Designing a minibinder against a DUF6438 domain-containing protein

How does a small protein grip a site made of loops? This one, on a DUF6438 domain-containing protein from Flavobacteriales, mixes exposed backbone, hydrophobic side chains and charges of both signs. A binder must cover the greasy patches without stranding polar groups away from water.

Target sequence: MPAFYKKTMCFGPCPAFTFEVTPTGAATLSIVRPLRESPLSELPPGAYQAQMTDVSAWNARINTAAEQVHYASLDSLYDNPRVTDLPAVITEWNGKSVTNRYNGPDLTTLYAAFDEAMSALNWRSIETK

Starting binder: MEELREELREIVKHIEENPGSYLGLIVGDKVYAFKLDKEGNLYMAVFEKEDYEKAGSVFALMEKSINYDEESIKNVEDGVDKALKFVLEVESQ

A model of the two together, with the target as the first chain:
């Protein structure tokens, strides 16, 4: 399944990145702000690519985490525009996109599964841009 | 008023988890800006919403301002109490 997992910028030291995976397991990671408290924390800002070797196992793991947080039944947006400058966590899984910025459900199980998958990949820098 | 307190709780939690970051809250025609340093000092300021709209962020406004309140906080809830007091005092004037 194609997947998307993004943390937007804050005005501060918050991690900021975009992680994407195609149905065949080709993955990209774009880092805008270093991933603090992560095995990937030493990757500098930039673009990276990797190939996932076991796409079936990954699909099963993310799908289990998504079921645990009832992802399919969530709203597409949890936000409060009165709160300024707050970053969002944006996910897409199984054709459903959720933007979680303010007062959203506890999605830490799903985010942890994405974080685990990201950390397990062998990222190579993309220098063409 | 519970909505305001919850909004301020989310703000104070974020800046406590990310020291040096800035967040704001739009209340009517004003924007209240908040920052927490690593020593536990909460910085609070108020700006006109129109000025926020021109600047694009509370970071841009607050970095140039010398007019802010500063209070040491013990924890997130103490910060929420102090932030709420600041907002309510301004709104009551």
């Amino acid at each position: 399944m194609p997947a998307f997992y993004k943390k937007t910028m804050c005005f501060g030291p918050c991690p900021a990145f975009t992680f994407e995976v195609t149905p065949t397991g080709a993955a990209t990671l774009s880092i805008v702000r270093p991933l603090r408290e992560s095995p990937l924390s030493e990757l500098p800002p930039g673009a990276y690519q990797a190939q996932m070797t076991d796409v079936s196992a990954w699909n099963a793991r993310i799908n289990t985490a998504a079921e645990q947080v009832h992802y399919a039944s969530l709203d597409s947006l949890y936000d409060n525009p009165r709160v300024t400058d707050l970053p969002a966590v944006i996910t897409e899984w199984n054709g459903k996109s959720v933007t979680n910025r303010y007062n959203g459900p506890d999605l830490t199980t799903l985010y942890a599964a994405f974080d685990e998958a990201m950390s397990a990949l062998n990222w190579r820098s993309i220098e063409t841009k | 008023m519970e909505e305001l307190r919850e909004e301020l709780r989310e703000i104070v939690k974020h800046i406590e988890e990310n020291p040096g970051s800035y967040l704001g809250l739009i209340v009517g025609d004003k924007v209240y800006a908040f920052k927490l340093d690593k020593e536990g000092n909460l910085y609070m300021a108020v700006f006109e919403k129109e000025d926020y709209e021109k600047a694009g962020s509370v970071f841009a406004l607050m970095e140039k301002s010398i007019n802010y309140d500063e209070e040491s906080i013990k924890n997130v809830e103490d910060g929420v109490d102090k932030a709420l007091k600041f907002v309510l005092e301004v709104e009551s004037q």

The binder's first strand pairs with the target's backbone at F11, R82 and T84, while its first helix lies across target V83, L86, P87 and Y102. All structures and outcomes here are computed predictions, with no assay behind them. Each mutant carries substitutions in the binder and is compared with the current lead, initially the starting design.

1. Q: What happens with Y22W and G24A, both in the first strand?

A: The calculation strongly disfavors this mutant. Y22 and G24 originally form backbone hydrogen bonds with target F11 and T84, respectively, but now no reliable complex emerges. Added bulk may obstruct the pairing, though either substitution could be responsible.

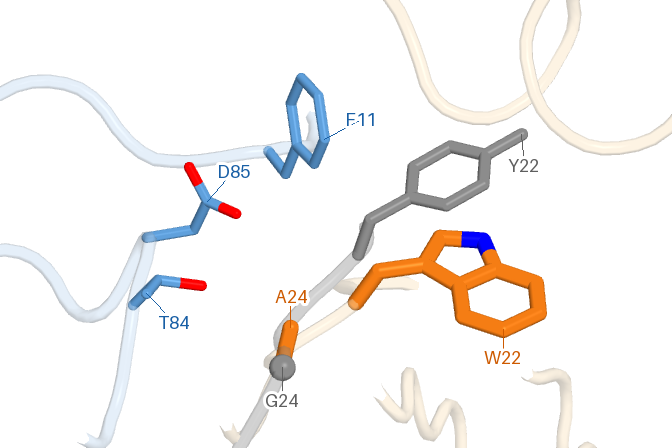
G24A and Y22W near target F11, T84 and D85, with old side chains gray, new ones orange and target residues blue. In every panel, a dashed line is a polar contact in that particular model; some don't hold up in repeat predictions, and the text doesn't count them.

2. Q: How does V27A, further along that strand, fare?

A: It is neither favored nor disfavored. Valine and alanine both merely graze target R82, so there seems little to lose, although binder L25 slips off target V83.

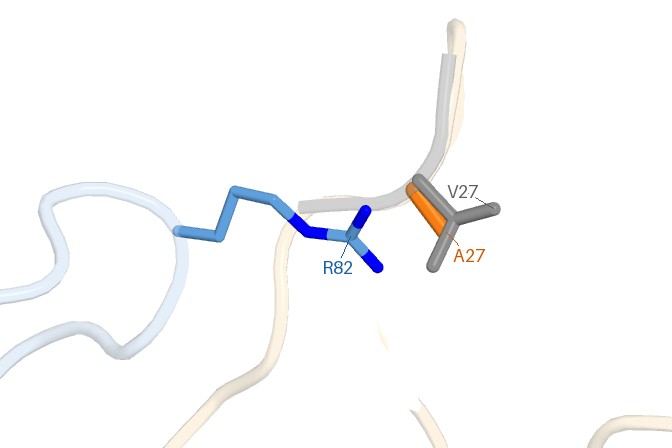
V27A beside target R82.

3. Q: And Y22Q?

A: The calculation is indifferent. Glutamine keeps the backbone hydrogen bond to target F11 and adds packing against it, while binder L25 leaves target V83. The aromatic ring appears dispensable.

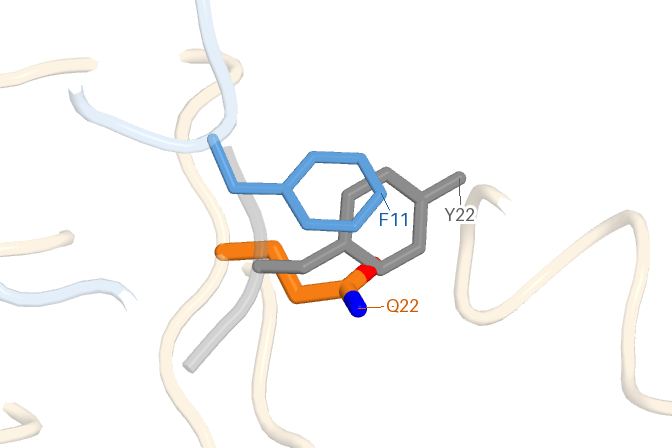
Y22Q beside target F11.

4. Q: What of H14M in the first helix, with V58K in the third?

A: The pair is heavily disfavored. Methionine keeps histidine's contact with target L86 but trades P87 for Y102. Lysine replaces a backbone hydrogen bond to target D85 with a salt bridge and packs on target F11. Elsewhere, binder I11 loses target V83, and binder N18 loses target C14 and R36. The gains apparently cannot offset a disturbed helix interface.

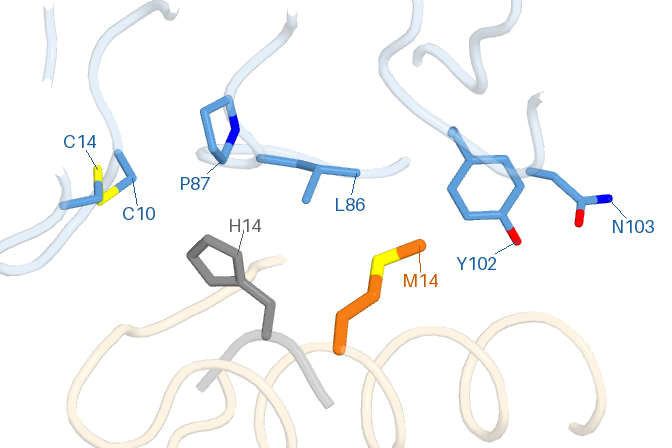
H14M among target C10, L86, P87 and Y102.

5. Q: Where do Y22H and the third-helix substitution F59L take us?

A: The calculation has no real preference. Histidine preserves the backbone bond to target F11, and leucine packs against that residue as phenylalanine does, suggesting that a smaller hydrophobic group suffices.

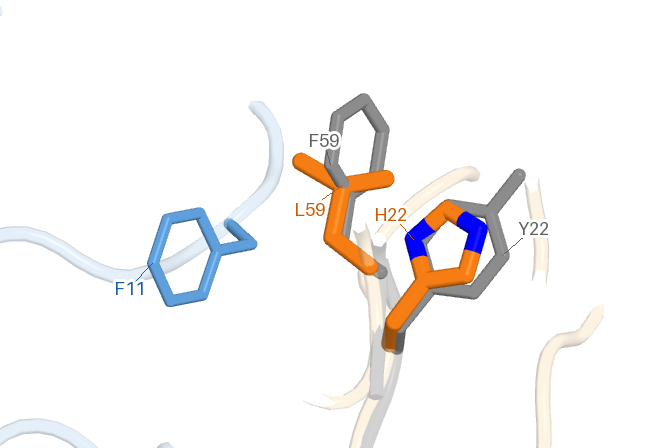
Y22H and F59L around target F11.

6. Q: Suppose we combine E6M in the first helix with L23F in the strand?

A: This mutant is disfavored. Position 6 stays at the fringe, near target Y102. Phenylalanine extends leucine's packing on target D85 and L86 to C10 and P87. More contact need not mean a better fit: the ring may crowd the site, though its effect is not isolated.

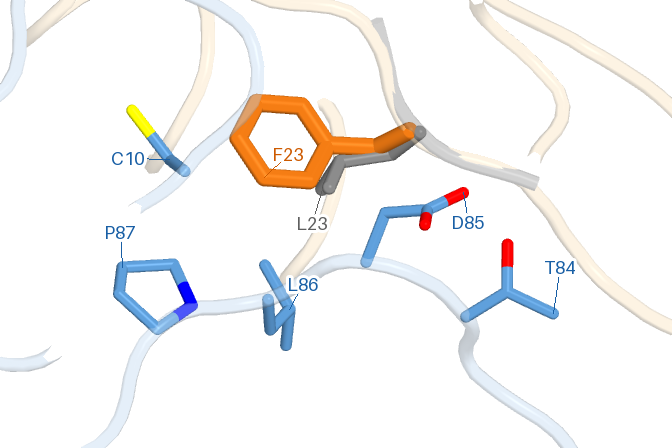
L23F among target C10, D85, L86 and P87.

7. Q: What follows from Y22K together with S65T, in a loop?

A: The calculation favors this mutant, which becomes the current lead. Lysine loses the backbone bond to target F11 and only brushes target D85, while position 65 has no lasting target contact before or after. Binder S57 gains a hydrogen bond to target D85, but binder H14 and N18 lose contacts. Charge attraction may help, yet the contacts do not clearly explain the gain.

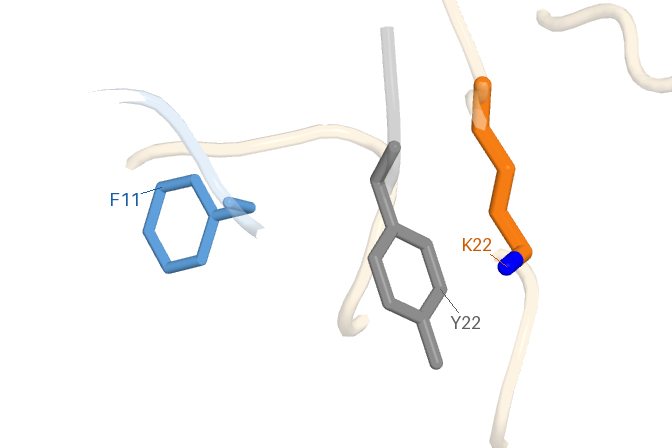
Y22K beside target F11.

8. Q: What does L23A do in the strand?

A: It is favored, and joins the current lead. Leucine's packing on target D85 and L86 dwindles to a light touch. However, binder H14 now packs on target C10 and P87, and binder E7 on target V83, though the S57 hydrogen bond goes. A smaller residue plausibly lets the helix settle closer, which would also fit the L23F result.

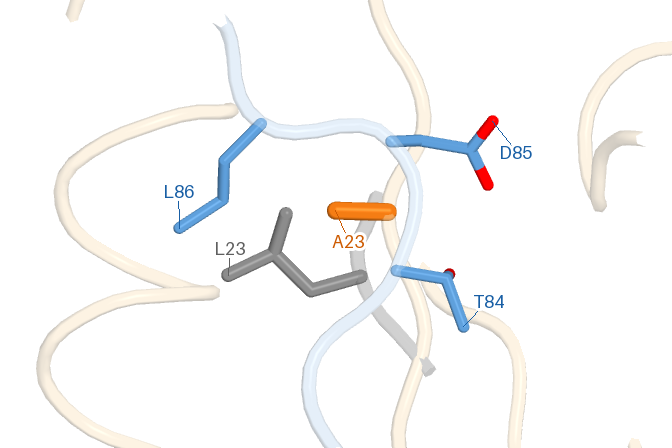
L23A near target T84, D85 and L86.

9. Q: What about H14K in the first helix?

A: The calculation disfavors it by a wide margin. Histidine packs on target C10, L86 and P87, whereas lysine retains only L86, and binder N18 comes away from target P13 and C14. A compact ring probably fills this largely nonpolar hollow better than a flexible chain, consistent with the H14M mutant.

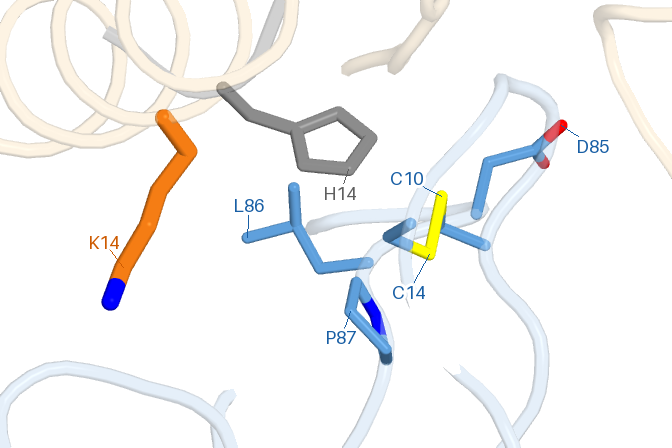
H14K among target C10, C14, L86 and P87.

10. Q: How do I11F in the first helix and G24W in the strand fare?

A: They are strongly disfavored. In the current lead, I11 packs on target V83 and G24 bonds to target T84, but the mutant has no dependable binding pose. Either large ring could prevent a close approach.

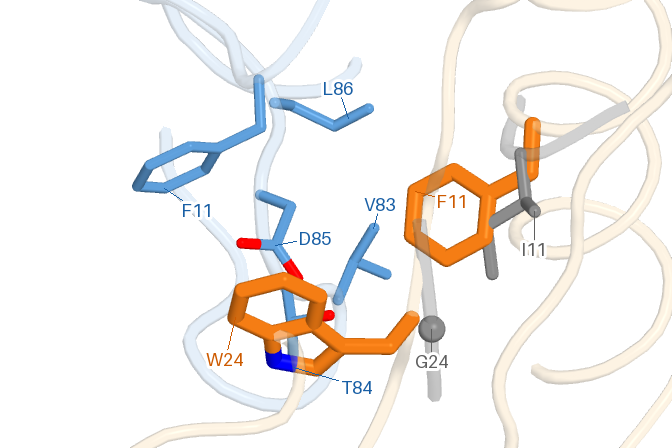
G24W and I11F laid onto the earlier design's pose, near target V83, T84 and L86.

11. Q: And the loop substitutions G20P and S57A?

A: Favored by the calculation, both pass into the current lead. Proline lightly touches target G12 and P13 as well as the F11 that glycine grazes, while alanine gives up serine's packing on F11. Binder K22 regains the backbone bond to target F11 and packs on it, and binder Y52 trades target T84 for a hydrogen bond to D85. Proline may stiffen the approach to the strand, but the two effects cannot be separated.

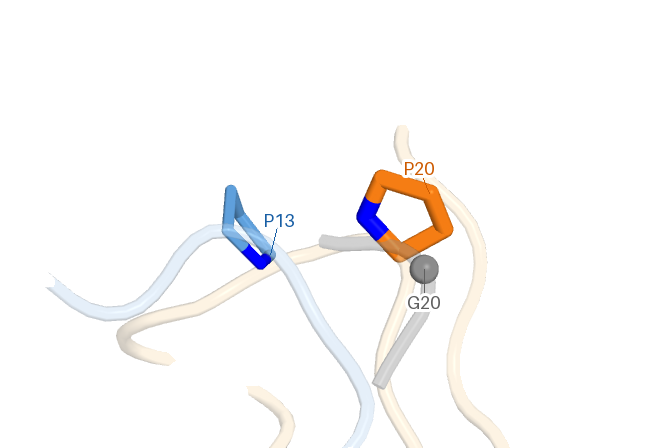
G20P beside target P13.

12. Q: What comes of N18D, in the loop after the first helix, with G24E?

A: The calculation heavily disfavors them. N18's packing on target C14 and hydrogen bond to R36, like G24's bonds to target T84, give way to an uncertain pose. Glutamate may force both bulk and charge into the backbone pairing, though aspartate could contribute.

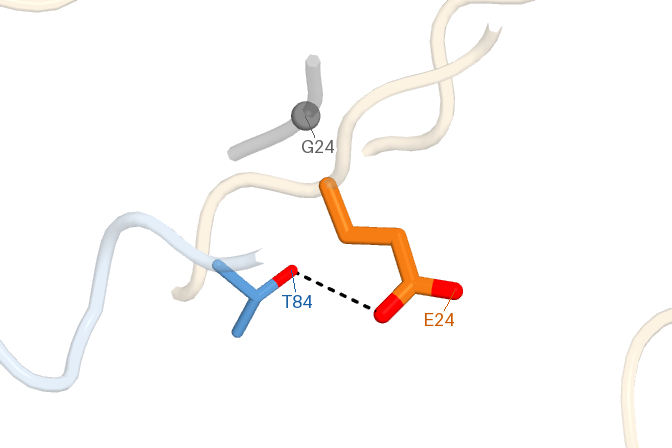
G24E beside target T84.

13. Q: What is the effect of Y52N in the second helix?

A: The calculation treats it as neutral. Tyrosine's hydrogen bond to target D85 disappears, and asparagine makes no stable contact, so that bond seems to contribute little.

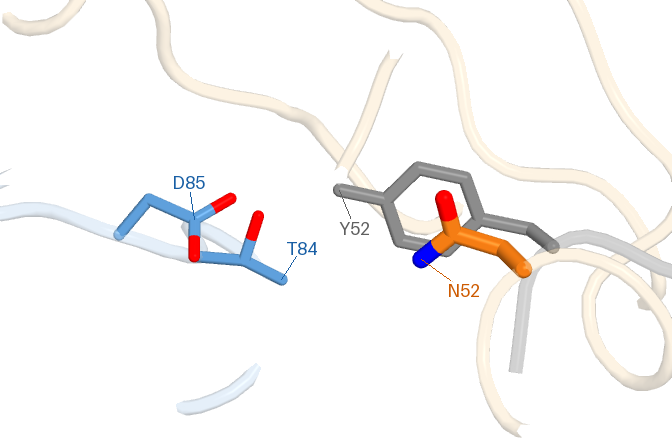
Y52N near target T84 and D85.

14. Q: Now take N18D with the strand substitution L25M. What happens?

A: This mutant is sharply disfavored. Aspartate turns the hydrogen bond with target R36 into a salt bridge and shifts its packing from target C14 to P13. Methionine only skims target R82, where leucine packs. Looser packing or the cost of stripping water from a charge might outweigh the bridge.

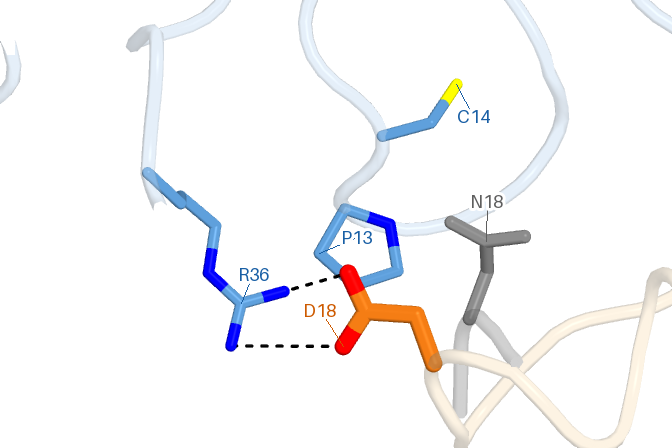
N18D near target P13, C14 and R36.

15. Q: What about the strand neighbors G24D and L25I?

A: They are strongly disfavored. With no trustworthy pose, neither G24's bonds to target T84 nor L25's packing on target R82 can be traced. Every replacement of G24 shares this result, suggesting no room for a side chain, although each comes with a second substitution.

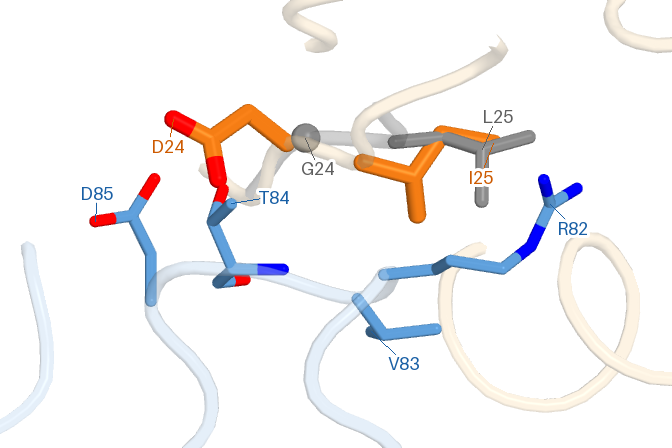
G24D and L25I laid onto the earlier design's pose, near target R82, V83 and T84.

16. Q: How do E3K and E17D, toward opposite ends of the first helix, fare?

A: The calculation sees little difference. Position 3 goes from no lasting contact to brushing target R82, and position 17 only grazes target R36 either way. Both seem peripheral.

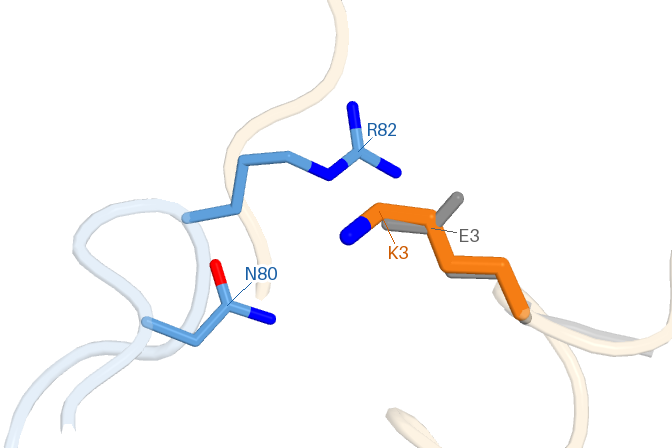
E3K near target N80 and R82.

17. Q: What results from E10L in the first helix with I26E in the strand?

A: The calculation disfavors the combination. Leucine keeps glutamate's packing on target Y102 and adds N103. At position 26, glutamate maintains backbone pairing with target R82 but loses isoleucine's packing on T84, without forming a salt bridge. That lost hydrophobic cover is a possible cause.

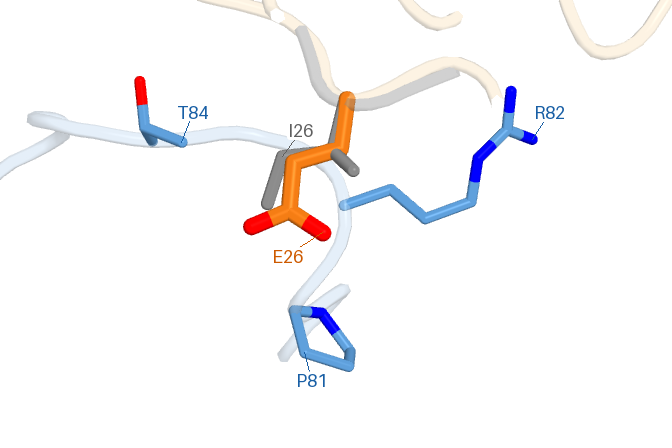
I26E near target P81, R82 and T84.

The best design is mutant 11, which carries G20P, Y22K, L23A, S57A and S65T. The calculation favors it greatly over the start, and its interface is predicted with confidence.

Final binder: MEELREELREIVKHIEENPPSKAGLIVGDKVYAFKLDKEGNLYMAVFEKEDYEKAGAVFALMEKTINYDEESIKNVEDGVDKALKFVLEVESQ

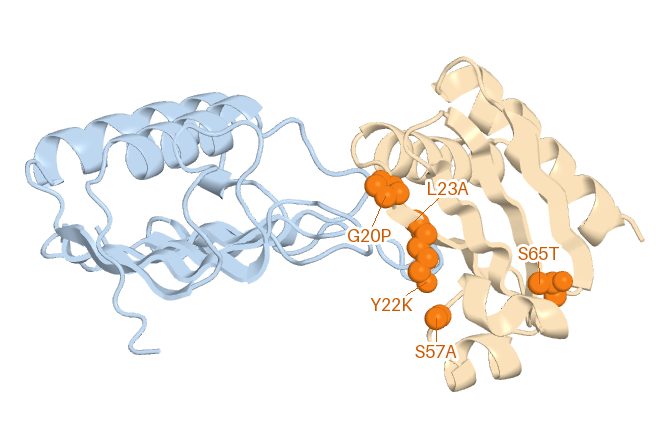
The final complex, with the target pale blue, the binder pale orange and side chains that differ from the start as orange spheres.

So what does this target want? The predictions favor backbone pairing from binder positions 22, 24 and 26 to target F11, T84 and R82. Position 22 accepts varied side chains, while the preferred strand continues with a small residue at 23, glycine at 24 and hydrophobic L25 and I26. In the helix, the best-supported choice is the H14 ring against target C10, L86 and P87. The best design also retains binder E7 bridging to target R82, E10 on target Y102, I11 on target V83 and neutral N18 beside target C14 and R36.

The predictions argue against a flexible chain at 14 and, from paired substitutions only, against bulk at 23, any side chain at 24 and negative charge at 18 or 26. They favor a close fit of strand and helix over simply adding contacts or salt bridges.